# Side-chain replacements in a minibinder against a Bacillales GTPase

The target was a GTPase from Bacillales.

Target sequence: MTIEMKNDLLNLPSLQLKMDTIVFENIDTKPNWSKAFEQLDGLLHKVANNFNYFIAKNDGELPSSTTYWTLYMDIASKLLYFTGLAHANLIAEDDMDARAHVSKFYELSASCIPNAHTENNEELLSEIQKSIYQLSGEEVKLTVADNVEQCIKAFKKFAESYEK

Starting binder sequence: MTEKEFRALLKRKRKVLKQQLTEENLKIYDKAVEEAIKKAKTEEERIKYAKEVWRFGVKLVNNQ

All structures and outcomes below were computed, and none has been tested experimentally.

## Step 1: V16M + K51A

V16M + K51A was computed to be unfavorable relative to the starting design. Binder Val16, in helix 1, had rested against target Asp20, and Lys51, in helix 3, against target Glu25 and Thr29. Alanine has neither lysine's reach nor its charge, but the variant could not be placed reliably, leaving the cause open.

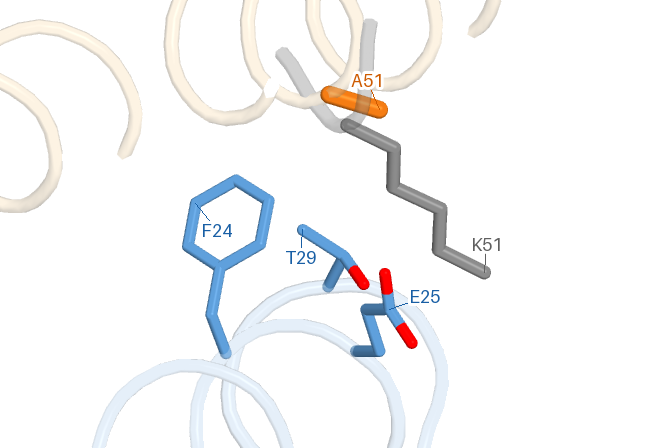
K51A near target Phe24, Glu25 and Thr29, with the old side chain gray, the new one orange and target residues blue. Dashes in these pictures mark polar contacts in a single prediction; some don't hold up in repeat predictions, and the text doesn't count them.

## Step 2: L9W + V16Y

With L9W + V16Y, the binder was predicted to bind far more weakly. Its Leu9, in helix 1, had packed against target Phe24 and Asp28, and its Val16 against target Asp20. No dependable complex emerged, possibly because two large aromatic rings crowded these sites.

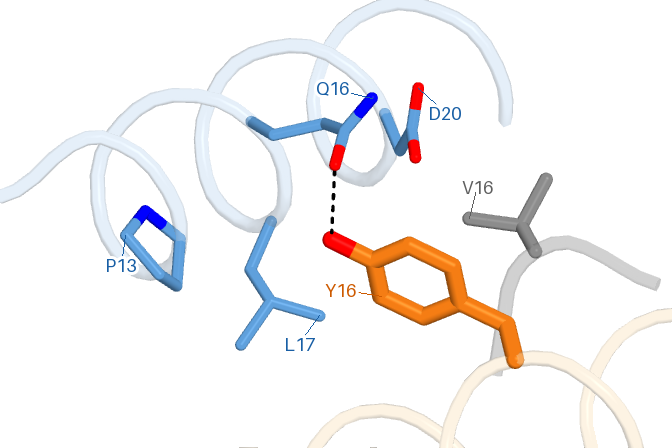
V16Y near target Pro13, Gln16, Leu17 and Asp20.

## Step 3: K15E + Q19H

K15E + Q19H gave weaker predicted binding and an uncertain placement. In helix 1, binder Lys15 had formed a salt bridge with target Glu119, while Gln19 only grazed target Gln16 and Asn120. Reversing the charge beside a glutamate may have introduced repulsion.

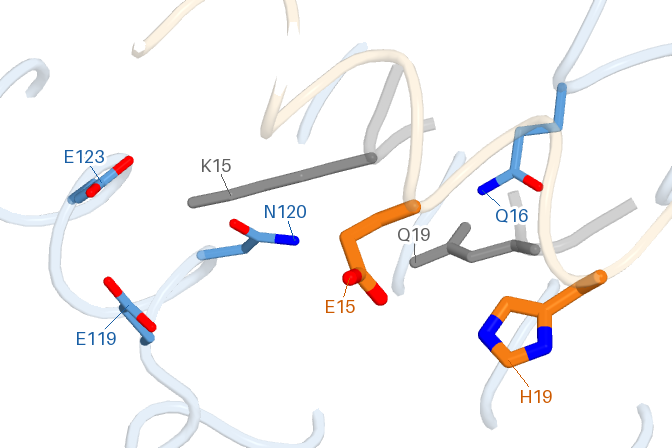
K15E + Q19H near target Gln16, Glu119, Asn120 and Glu123.

## Step 4: K15A + A50R

K15A + A50R was computed to be strongly unfavorable. Alanine could not sustain the salt bridge from binder Lys15 to target Glu119. Arginine put a long, charged side chain where binder Ala50, in helix 3, had met target Phe24. Either could explain the lack of a well-defined complex.

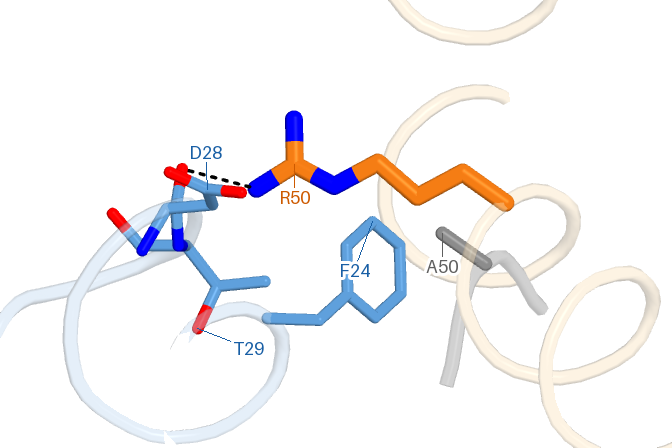
A50R near target Phe24, Asp28 and Thr29.

## Step 5: K13H + Q19E

The K13H + Q19E variant was predicted to bind more weakly. In helix 1, binder His13 kept the lysine's packing against target Phe24 but lost its salt bridge to Asp28, as expected of a shorter, mostly neutral residue. Binder Glu19 made no lasting contact. Elsewhere, binder Lys51 gained contact with target Phe24, and Val16 lost target Asp20.

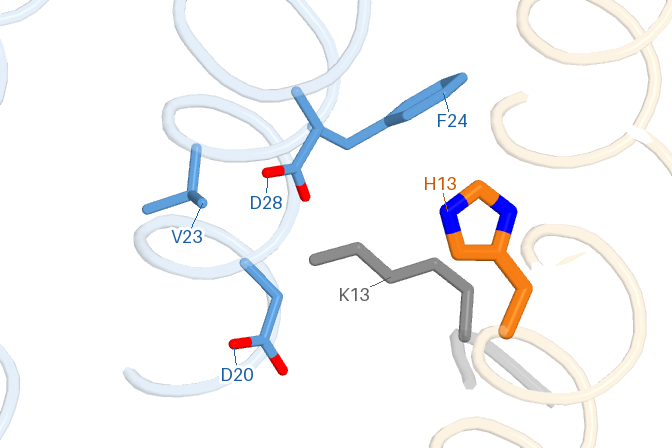
K13H near target Asp20, Val23, Phe24 and Asp28.

## Step 6: K13R + Q20Y

Predicted binding weakened with K13R + Q20Y, and the binding mode was unresolved. Arginine preserved the charge with which binder Lys13 had paired with target Asp28. Tyrosine displaced binder Gln20, in helix 1, which had packed against target Pro13 and hydrogen-bonded to its backbone. A rigid ring may not have reproduced that geometry.

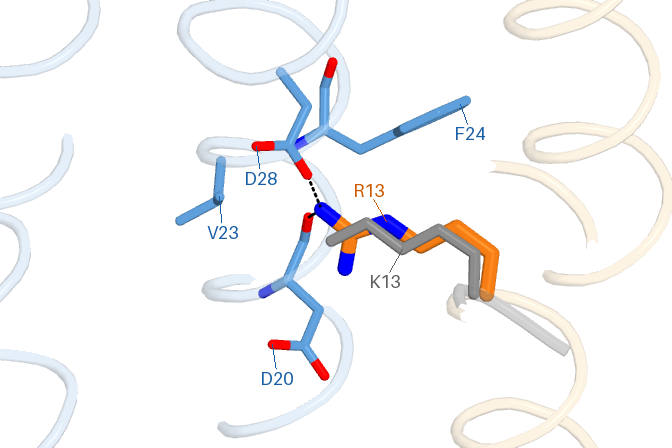
K13R near target Asp20, Val23, Phe24 and Asp28.

## Step 7: K13W + Q20M

K13W + Q20M was computed to be unfavorable. The model gave no trustworthy complex, but both replacements removed polar groups: the binder Lys13 amine paired with target Asp28, and the Gln20 amide bonded to target Pro13.

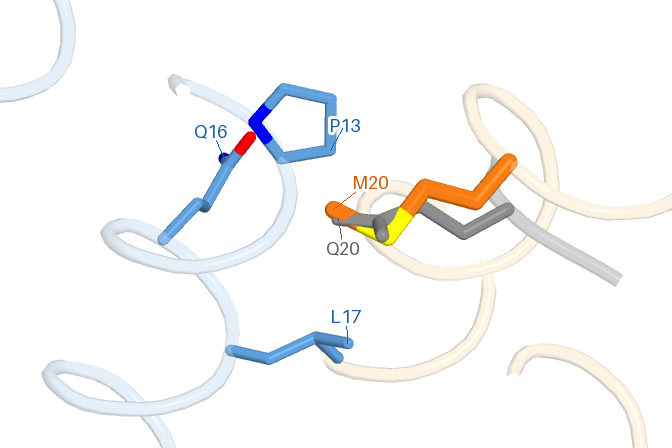
Q20M near target Pro13, Gln16 and Leu17.

## Step 8: L9Y + Q20L

L9Y + Q20L was predicted to bind much more weakly, with no reliable placement. Tyrosine may have fitted poorly where binder Leu9 met target Phe24 and Asp28, and the Leu20 side chain could not hydrogen-bond to target Pro13.

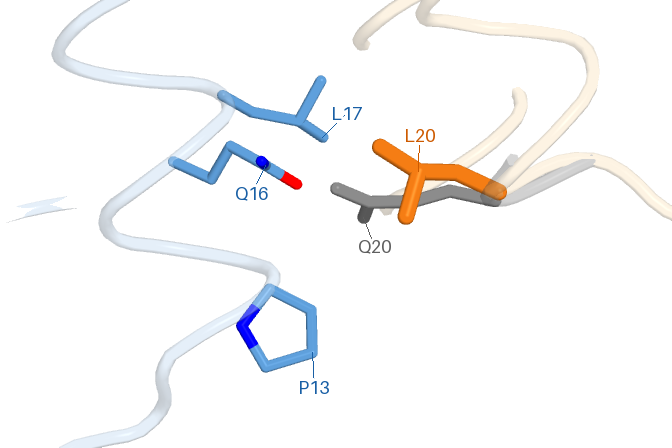
Q20L, overlaid on the earlier design's pose, near target Pro13, Gln16 and Leu17.

## Step 9: L9I

L9I alone was computed to be unfavorable. Binder Ile9 still packed against target Phe24 and Asp28, and Lys51 gained contact with Phe24, so the contacts did not explain the result. Isoleucine's branching near the backbone may have suited the helix less well.

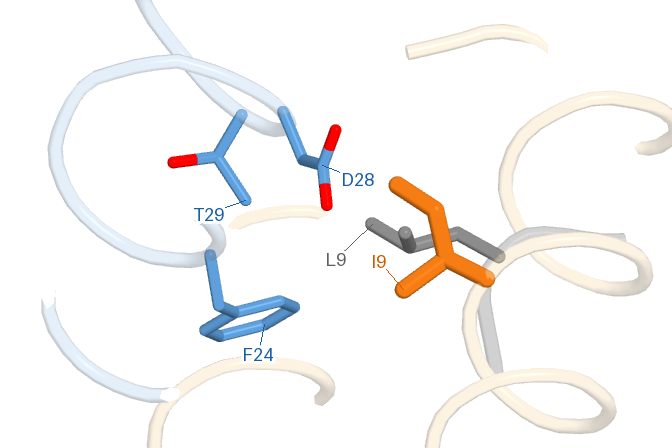
L9I near target Phe24, Asp28 and Thr29.

## Step 10: V16R + W54H

Far weaker binding was predicted for V16R + W54H, and no clear complex formed in the model. Binder Trp54, in helix 3, had covered target Asp20, Thr21 and Phe24 and hydrogen-bonded to Thr21. Histidine was probably too small to span that surface, although arginine also added bulk where binder Val16 had met target Asp20.

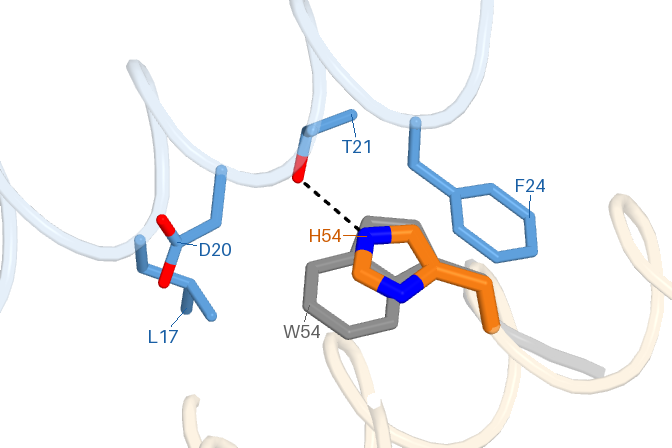
W54H near target Leu17, Asp20, Thr21 and Phe24.

## Step 11: M1H

M1H was predicted to bind more tightly and became the running best. Binder Met1, in the N-terminal loop, had packed against target Thr29, whereas His1 only brushed Asp28 and Thr29. Binder Leu10 gained contact with target Phe24, and Lys51 lost target Thr29. The benefit may therefore have come from a small shift across the interface.

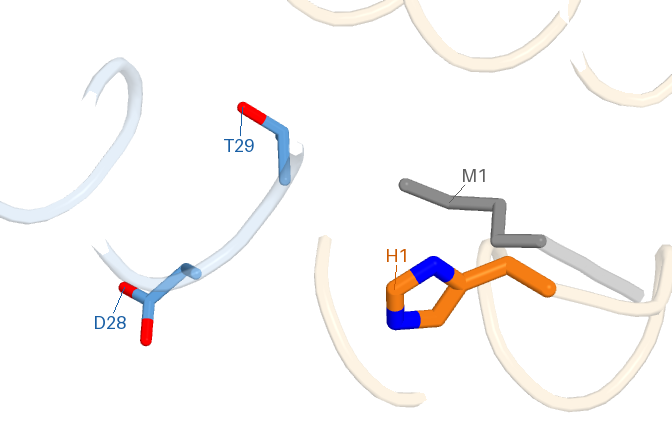
M1H near target Asp28 and Thr29.

## Step 12: Q20R

Q20R left predicted binding essentially unchanged and was not kept. Binder Gln20 had contacted target Pro13 and hydrogen-bonded to its backbone and to Gln16. Arg20 kept the Gln16 bond and exchanged Pro13 for packing against target Leu17 and a salt bridge with Asp20. Binder His1 also gained a hydrogen bond to the target Thr29 backbone. Gains and losses apparently balanced.

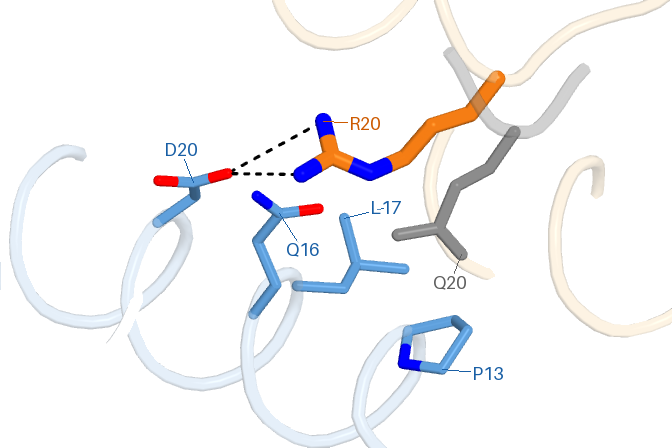
Q20R near target Pro13, Gln16, Leu17 and Asp20.

## Step 13: H1Y + K15R

H1Y + K15R was computed to be unfavorable. Binder Tyr1 went beyond histidine's light touch, packing against target Thr29 and hydrogen-bonding to the Asp28 backbone. Binder Lys15 had by now paired with target Glu123, and Arg15 kept that bridge while adding another to Glu119, plus packing and a hydrogen bond with Asn120. These richer contacts did not account for the decline.

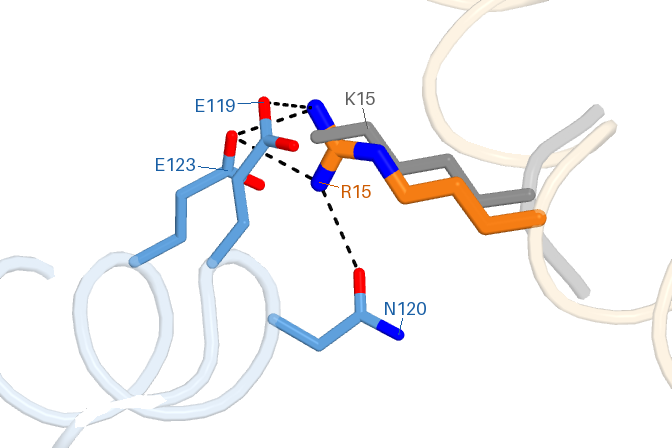
K15R near target Glu119, Asn120 and Glu123.

## Step 14: L9H

On its own, L9H made predicted binding much weaker and left the binder's placement uncertain. A polar ring was probably a poor substitute for the nonpolar binder leucine lying against target Phe24 and Asp28.

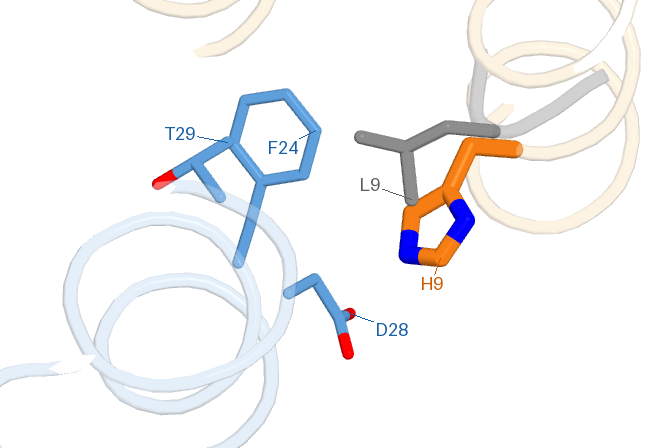
L9H near target Phe24, Asp28 and Thr29.

## Step 15: L10H + Q20R

L10H + Q20R was computed to be favorable, and both replacements entered the running best. In helix 1, binder His10 only skimmed target Phe24, where leucine had packed. Binder Arg20 lay against target Leu17, giving up glutamine's contacts with Pro13 and Gln16. Q20R alone had been neutral, which pointed to L10H or the combination, but the contacts offered no explanation.

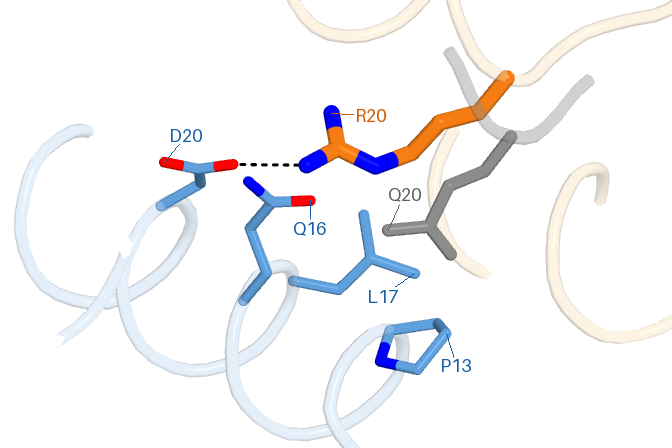
Q20R near target Pro13, Gln16, Leu17 and Asp20.

## Step 16: L9I + R55M

The L9I + R55M variant was predicted to bind far more weakly and lacked a credible pose. Binder Leu9 had packed against target Phe24, Asp28 and Thr29, and Arg55, in helix 3, had formed a salt bridge with target Glu25. Uncharged methionine could not keep that bridge, which may have compounded the penalty seen for L9I alone.

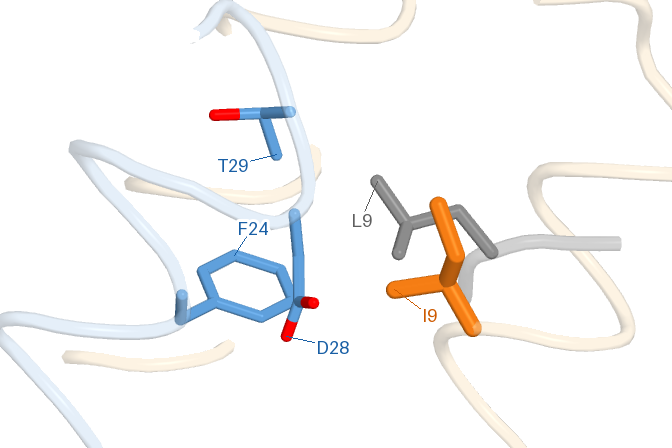
L9I near target Phe24, Asp28 and Thr29.

## Step 17: H1F + K15E

H1F + K15E was computed to be highly unfavorable. Binder Phe1 packed against target Thr29 but lacked the hydrogen bond that His1 now made to that residue's backbone. Binder Glu15 lost lysine's salt bridge with target Glu123 and found no stable partner. Either polar loss could have contributed.

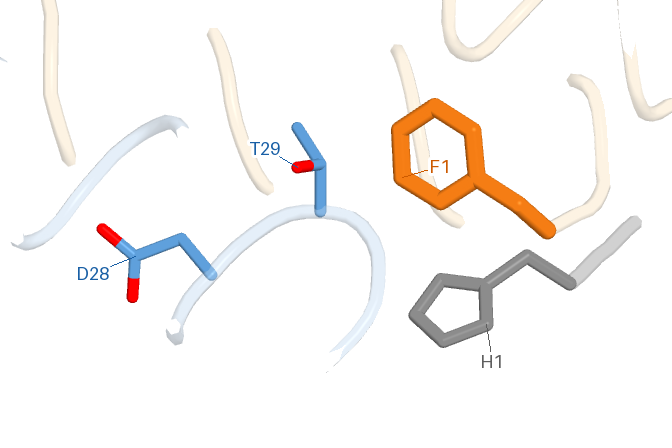
H1F near target Asp28 and Thr29.

## Step 18: H10F + V61T

Tighter binding was predicted for H10F + V61T, which became the running best. Binder Phe10 packed against target Phe24, which histidine had only grazed. In helix 3, binder Thr61 retained little of valine's contact with target Leu17, and Trp54 lost contact with target Asp20. Aromatic packing was a plausible source of the gain, though neither replacement was tested alone.

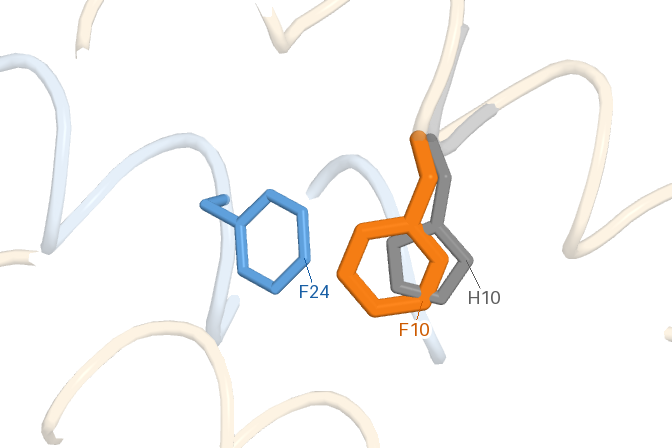
H10F near target Phe24.

## Final design and target preferences

The best design overall carried M1H + L10F + Q20R + V61T. It was predicted to bind far more tightly than the starting design, with a confidently modelled interface.

Final binder sequence: HTEKEFRALFKRKRKVLKQRLTEENLKIYDKAVEEAIKKAKTEEERIKYAKEVWRFGVKLTNNQ

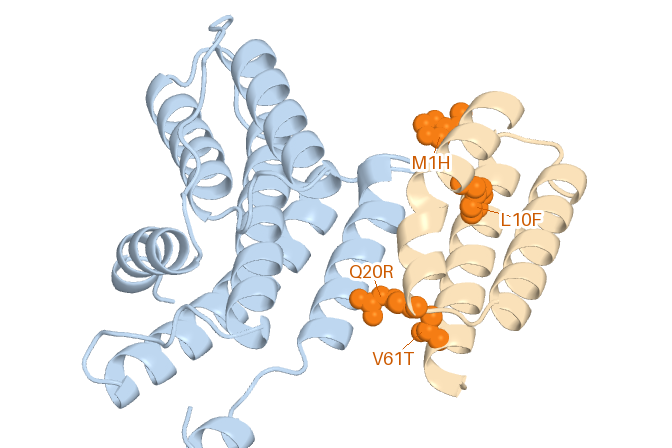
The final complex, with the target pale blue, the binder pale orange and side chains that differ from the start as orange spheres.

The predictions favored a largely nonpolar surface around target Phe24, formed by binder Leu9, Phe10, Ala50, Trp54 and the aliphatic stem of Lys13. Leucine at binder position 9 had the most direct support, since isoleucine and histidine were each computed to be unfavorable alone. Binder Trp54 also hydrogen-bonded to target Thr21, while Val16 packed against target Asp20, Val58 against Leu17 and Ile47 against Lys30.

Around this core, the predictions favored positive charges facing target acids: binder Lys13 with Asp28, Lys15 with Glu123, and Lys51 and Arg55 with Glu25. Hydrogen-bond donors suited the edges. In the final model, binder His1 bonded to the backbone of target Asp28 and Thr29, and binder Arg20 bonded to target Gln16 and the Pro13 backbone while packing against Leu17.

The predictions disfavored removing or reversing those charges, enlarging binder positions 9, 16 or 50, shrinking Trp54, and placing aromatic or nonpolar residues at binder position 20. Most of that evidence came from paired replacements, so the individual effects remained uncertain.